Alkylmercury lyase offers a binder an awkward surface at this site. It is mostly loop, with nonpolar side chains (L78, P80, V85) set among backbone polar groups and an acidic D71. A binder has to cover the greasy parts without leaving buried polar groups short of hydrogen bonds.

Target: MIEVLYFDGCPSHEVFMPRLRALLDAAGIEDPIHEQAVETDVDAQAHRFLGSPTLRIDGVDVDPTAAHPTDYGLQCRLYPTPDGVRGTPPDEWILAALQRRGAALTAD

Starting nanobody: QLQLVESGGGLVQAGGSLRLSCTASGSVVFWGWFRQGPGKEREFVAYIFVSGGSTYYADSVKGRFTISRDNAKNTLYLQMNSLKSEDTAVYYCAAVKSYYNLEQVWGKGTRVTVSS

Computed backbone of the complex, before any changes:
Amino acid sequence: MIEVLYFDGCPSHEVFMPRLRALLDAAGIEDPIHEQAVETDVDAQAHRFLGSPTLRIDGVDVDPTAAHPTDYGLQCRLYPTPDGVRGTPPDEWILAALQRRGAALTAD
Amino acid sequence: QLQLVESGGGLVQAGGSLRLSCTASGSVVFWGWFRQGPGKEREFVAYIFVSGGSTYYADSVKGRFTISRDNAKNTLYLQMNSLKSEDTAVYYCAAVKSYYNLEQVWGKGTRVTVSS
């Protein structure tokens, strides 16, 4: 399951969605993207929502360190990279998560 | 706008300690430290969210560096212990002003030289 959590009106989410679809298409993945709007701070806590957008592949965040921060809220998600903080995950994290999914295929 | 002023850099012997400071001229929602060593690309060091106070460190500095903040003074700190020659770099403070606009503001940097 490919799931994107966001808050309504997030510019990073709007820019991210076509890029994610293009990445999935290039990887031969036809799965639909399931979008989940996070509307309140209470919902942000319940969803463990670090900010918009959040990408989960089979329930696992594409940021390998996502379990460490607990600063949930209706906010932009901050992705530190060598050249600064970005509002969307780097392609390499997404591709690594997709490859792990493919390499771990089971009879499921 | 938002301006960030770093201080605390200098020359220190290996095994020594330094404390870097970064004072912001306005409100921030997220800030942290990056560094650029000689001939290297800029790399992430540590960050902290203002809300909730969550922290994260690059593996190369875990256990040696501690990020902290003083909201009353609008100041970010980096305590650097057990310094090594590979920690030699210009250290930059960076901050995000708003949860709805991810424009990142950078300080001018403070130079840390660790002599062997």

Every structure and binding effect here is computed rather than measured. Numbering is sequential along each chain, with no antibody scheme. Each mutant is made from the best design so far, called the reference, which is initially the starting nanobody.

## Mutant 1

The modeled complex suggests that F49->R + Q104->N leaves binding about the same. R49 keeps the contact with target L78, forms a salt bridge with D71 and hydrogen bonds to the C76 backbone. However, the pose shifts, binder Y99 loses its own backbone bond to C76, and the shorter N104 stops packing against target V85. These gains and losses plausibly cancel, and the reference stays.

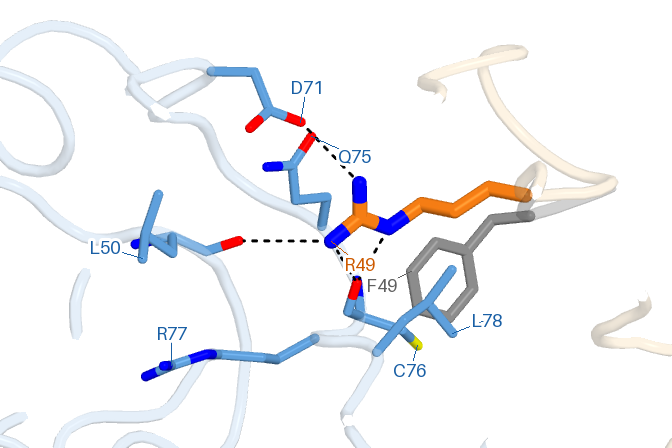
F49->R near target D71, C76 and L78, with the old side chain overlaid in gray, the new one orange and target residues blue. These views use one predicted model apiece and draw its polar contacts as dashes; a bond that most other predictions lack is treated as absent in the text.

## Mutant 2

For F49->N + G52->S + L102->I, the prediction is weaker binding. In the reference, binder F49 and L102 both touch target L78, and the G52 backbone bonds to target D71. The mutant has no reliable pose to inspect, but a small polar asparagine and a differently branched isoleucine may cover L78 less well.

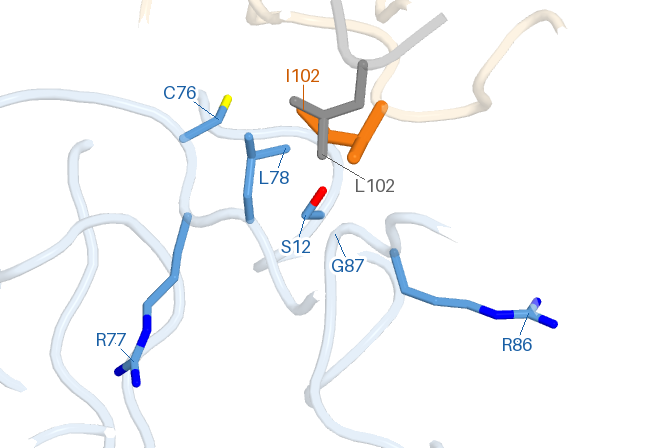
L102->I beside target C76, R77 and L78.

## Mutant 3

Y47->E + Y56->P is predicted to be unfavorable. The two tyrosines rest against target P80 and T65, respectively, and the mutant cannot be placed with confidence. Glutamate would bring a charge up to a nonpolar proline ring, while proline at 56 could distort the binder's strand. Either might be responsible.

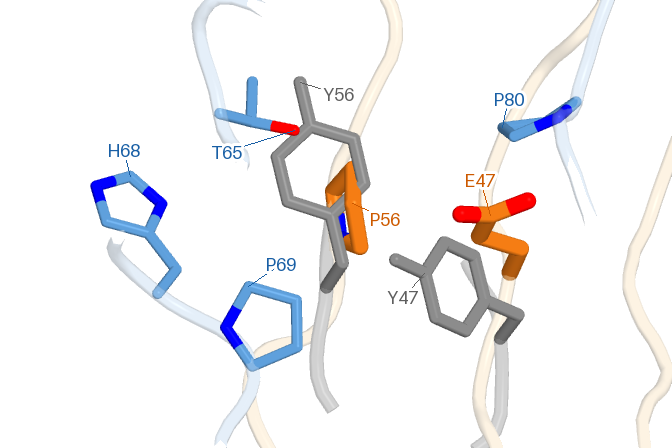
Y47->E + Y56->P with target T65, H68, P69 and P80.

## Mutant 4

F30->M + Y56->F makes the nanobody a better predicted binder, and both substitutions carry forward. Flexible M30 keeps target L78 and V85 while also reaching P80. The ring at 56, now without its hydroxyl, moves from target T65 to P80. Fuller nonpolar coverage of that proline is a likely reason, though neither substitution can take sole credit.

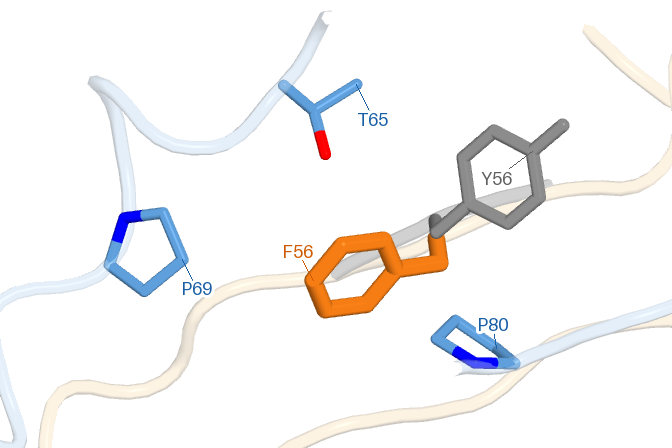
Y56->F among target T65, P69 and P80, with the old binder overlaid on the new pose.

## Mutant 5

The computed effect of F49->A + S51->T + S54->R is strongly unfavorable. In the reference, F49 lies against target L78, S51 grazes D71 and S54 meets P69. No dependable pose emerges for the mutant. Alanine probably leaves a gap over L78, and arginine may be too bulky for the space serine occupies.

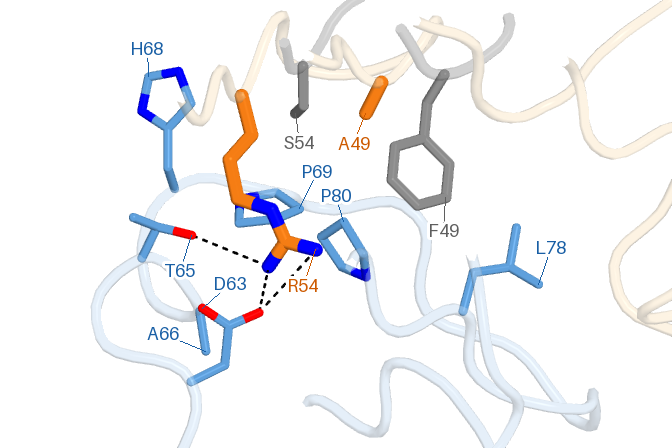
S54->R and F49->A near target H68, P69 and L78.

## Mutant 6

When Y47->V + Y99->V enters the reference, predicted binding is greatly weakened. Y47 normally covers target P80 and V85. Y99 contacts target Q75 and L78, hydrogen bonds to D71 and pairs backbones with C76. The new pose is uncertain, but valine has neither the reach nor the hydroxyl of tyrosine, so both patches probably suffer.

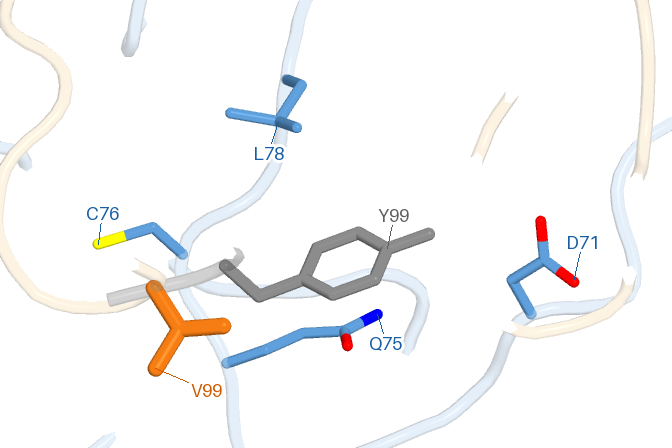
Y99->V with target D71, Q75, C76 and L78.

## Mutant 7

The modeled complex suggests that F49->R + F56->I tightens binding, making this the new reference. Where F49 simply leans on target L78, R49 bonds to that residue's backbone, touches P69 and forms a salt bridge with D71. I56 keeps target P80 and adds T65, while binder Y47 gains hydrogen bonds to the target backbone at T81 and G84.

Arginine seems suited to a loop with exposed carbonyls and a nearby acid. Still, mutant 1 contains it too and gains nothing, so the accompanying residues appear to matter.

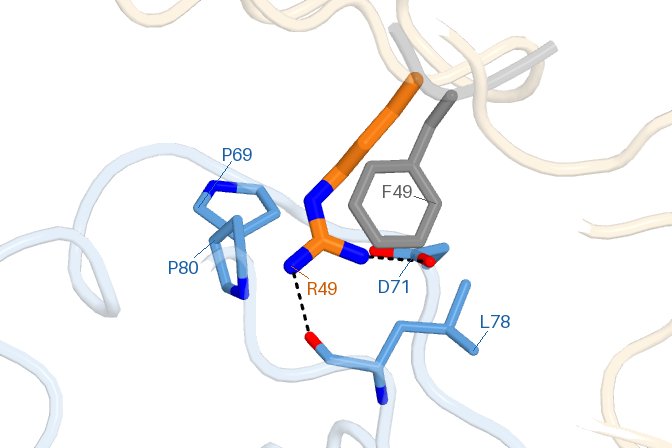
F49->R with target P69, D71, L78 and P80.

## Mutant 8

For N101->D + L102->F, the prediction is weaker binding than the reference. Position 101 has no lasting target contact in either form. At 102, leucine sits on target C76 and L78, whereas phenylalanine moves to R86 and G87. The pose shifts and binder M30 loses target P80 and V85, so the new contacts may come at the expense of central packing.

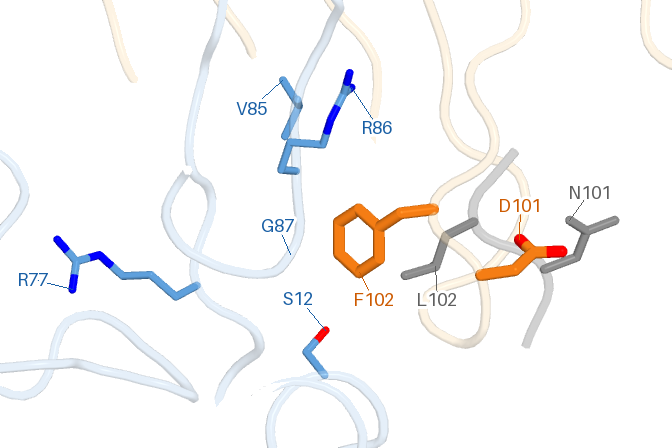
L102->F and N101->D near target V85, R86 and G87, with the old binder overlaid on the new pose.

## Mutant 9

M30->V + I56->F comes out unfavorable in the model. Methionine spans target L78, P80 and V85, but the shorter valine reaches only L78. F56 holds target P80 and trades T65 for P69. In the shifted pose, binder Y47 also loses its bond to target T81. Thinner coverage of this loop could explain the drop.

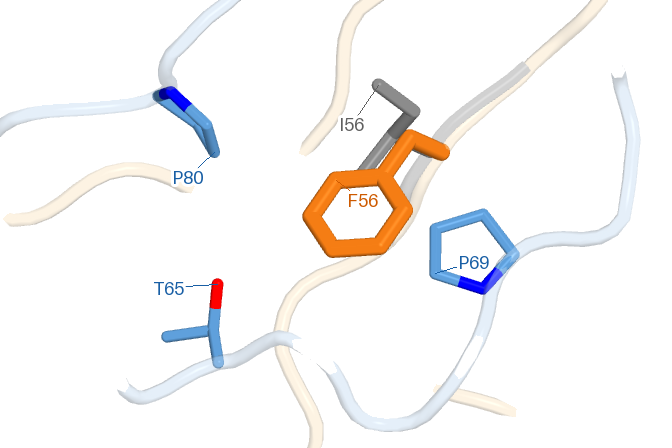
I56->F among target T65, P69 and P80, with the old binder overlaid on the new pose.

## Mutant 10

K97->R + L102->F makes the nanobody a weaker predicted binder. Neither lysine nor arginine at 97 steadily touches the target. F102 gives up target C76 and L78 for V85, R86 and G87, and binder M30 loses target P80 as the pose moves. The resemblance to mutant 8 suggests that the larger ring fits poorly into this version of the interface.

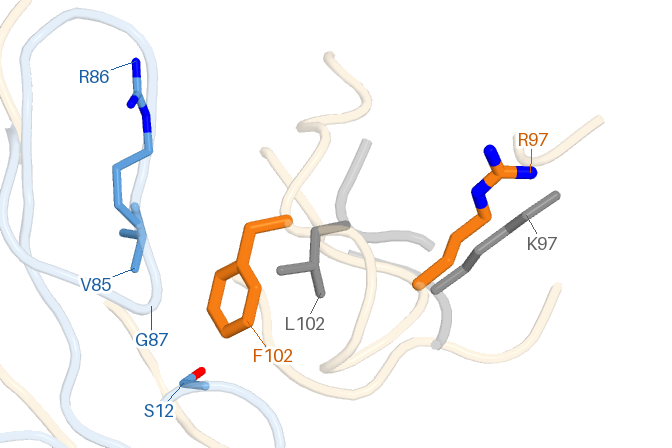
L102->F and K97->R near target V85, R86 and G87, with the old binder overlaid on the new pose.

## Mutant 11

The computed effect of Y47->F + Y99->N is strongly unfavorable. Phenylalanine lacks the hydroxyl that Y47 can offer to the target backbone at T81 and G84. Asparagine removes the ring that Y99 lays against target D71, Q75 and L78. Both losses could matter, but their shares are unknown, and there is no trustworthy new pose.

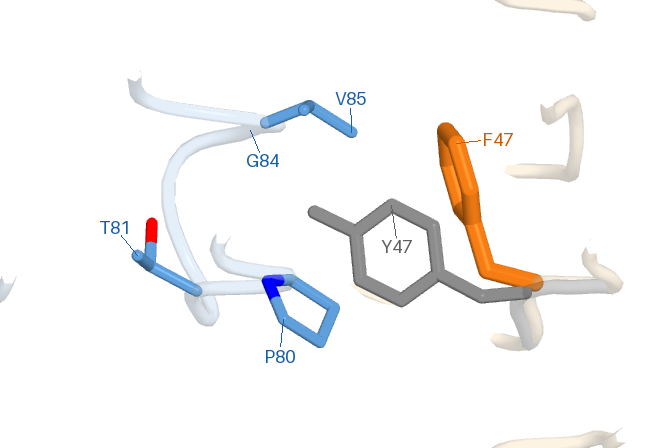
Y47->F laid onto the reference pose, with target P80, T81, G84 and V85.

## Mutant 12

When M30->V + I56->F + L102->F enters the reference, predicted binding improves, and all three are kept. The pose shifts, and F102 retains leucine's contacts with target C76 and L78 while adding R86 and G87. V30 covers target L78 and V85 but gives up P80, which binder F56 and F44 both contact. F56 again exchanges target T65 for P69.

This is mutant 9 plus L102->F, so the phenylalanine turns a loss into a gain in this background, despite appearing in two losing mutants with M30 and I56. Perhaps the smaller valine leaves room for the ring to settle on L78. A rejected substitution can be worth retesting with different neighbors.

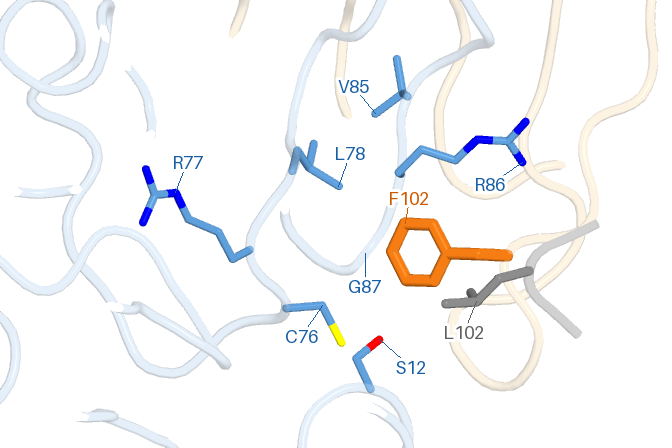
L102->F with target C76, L78, R86 and G87, with the old binder overlaid on the new pose.

## Mutant 13

The modeled complex suggests that V50->L + G52->S tightens binding, and this becomes the reference. Neither binder position makes a steady target contact before or after. Elsewhere, binder V96 picks up target V85 and F102 loses target C76. The contacts do not really explain the gain, although an effect on the binder's loop shape is possible.

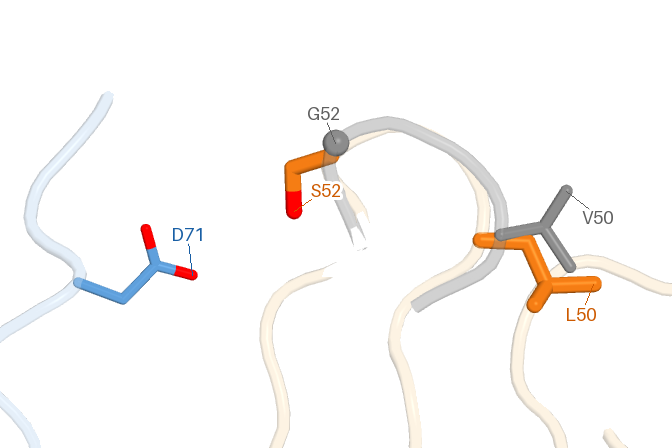
G52->S and V50->L, shown with target D71.

## Mutant 14

For R49->N + F102->I, the prediction is much weaker binding. In the current reference, R49 lies along target Q75 and L78 and bonds to the C76 backbone, while F102 spreads over L78, V85, R86 and G87. The mutant's placement is unresolved, but both replacements are smaller and probably cannot span those patches.

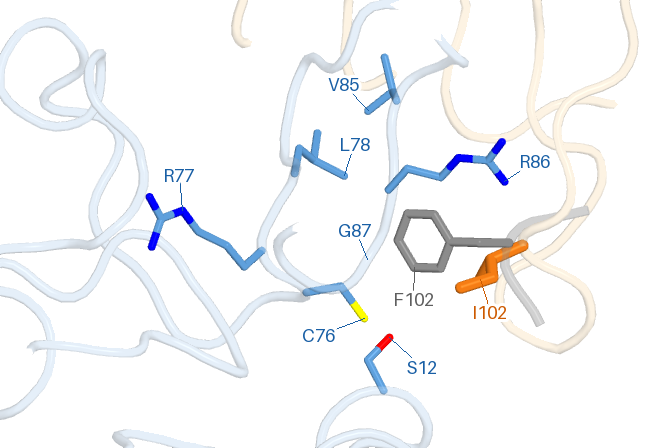
F102->I laid onto the reference pose, with target L78, V85, R86 and G87.

## Mutant 15

Y99->V + F102->T is predicted to be highly unfavorable. It replaces both the tyrosine touching target C76 and the ring covering target L78 and V85 through G87. The model finds no convincing pose. Two short, branched side chains presumably supply too little surface to stand in for the aromatics.

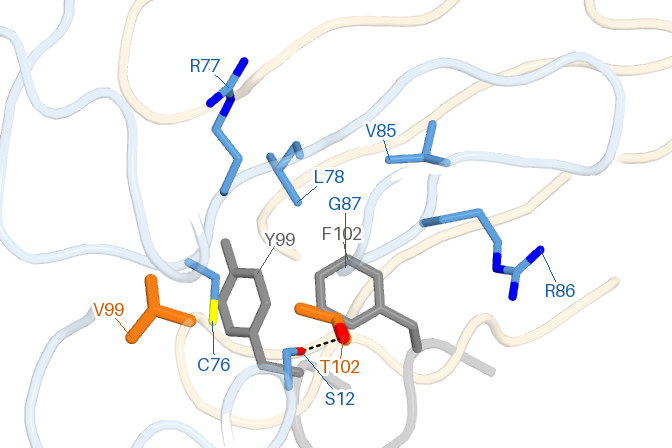
F102->T and Y99->V near target C76, L78 and V85.

## Mutant 16

R49->Y + F56->Y makes the nanobody a far weaker predicted binder. With no reliable pose, the reasons are tentative. Tyrosine at 49 may be unable to reproduce arginine's bond to the target C76 backbone, and at 56 it adds a hydroxyl beside nonpolar target P69 and P80. Keeping the side chains large does not appear to be enough.

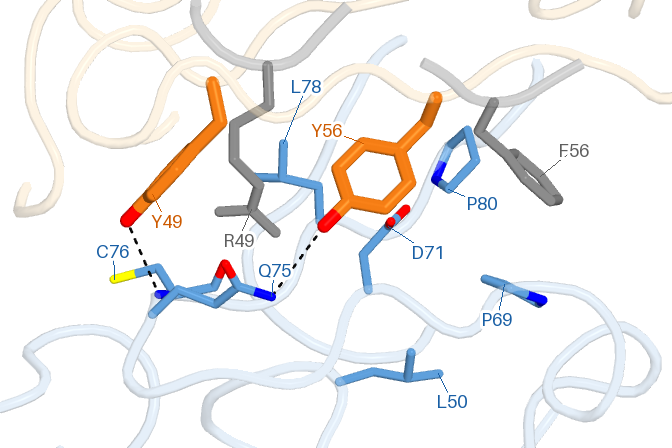
R49->Y + F56->Y with target P69, Q75, C76, L78 and P80.

## Mutant 17

The computed effect of R49->S + F56->M is strongly unfavorable. Serine only brushes target L78, losing arginine's contact with Q75 and its bond to the C76 backbone. M56 keeps target P80 but loses P69. Binder S54 and V96 also drop their contacts with target D71 and V85, respectively, so the decline probably reflects a broadly thinner interface.

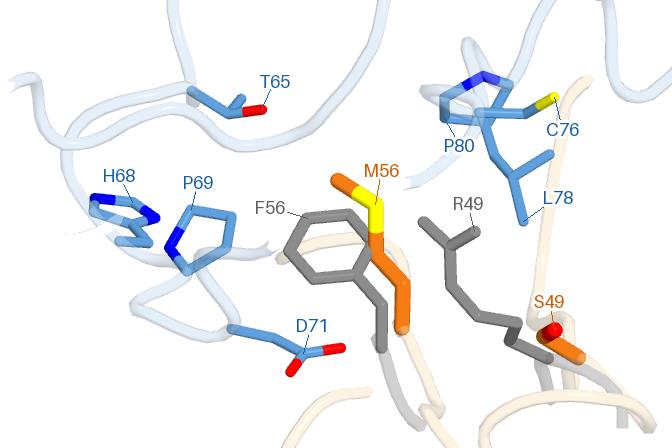
R49->S + F56->M with target P69, C76, L78 and P80.

## What the target wants

The best design is mutant 13, predicted to bind far better than the start, with a confidently modeled interface. It carries F30->V + F49->R + V50->L + G52->S + Y56->F + L102->F.

Final sequence: QLQLVESGGGLVQAGGSLRLSCTASGSVVVWGWFRQGPGKEREFVAYIRLSSGSTFYADSVKGRFTISRDNAKNTLYLQMNSLKSEDTAVYYCAAVKSYYNFEQVWGKGTRVTVSS

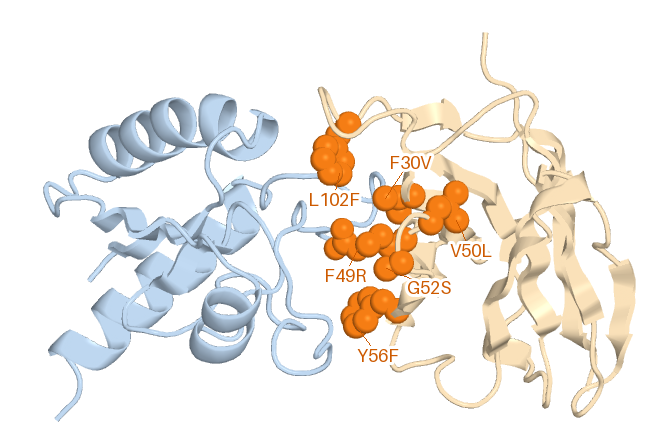
The final complex, with the target pale blue, the binder pale orange and side chains that differ from the start as orange spheres.

The predictions favor nonpolar coverage of target L78, P80 and V85, edged with hydrogen bonds to the loop backbone. On the binder, that means Y47 across all three residues, F56 against target P69 and P80, and a large F102 paired with a small V30. Position 49 does best with arginine, which combines reach with a backbone bond, although its salt bridge to target D71 is absent from the final model. Binder Y99 on target C76 and Q104 bonding to the target V85 backbone are worth keeping, as is the binder's noncontacting L50 and S52 pair.

The models disfavor combinations that put a short side chain at 49, replace the tyrosines at 47 or 99, or put isoleucine or threonine at 102. Since every mutant changes several residues, these preferences depend on context. In particular, phenylalanine at 102 is favored only alongside V30 and F56, where it reaches target R86 and G87 while staying on L78.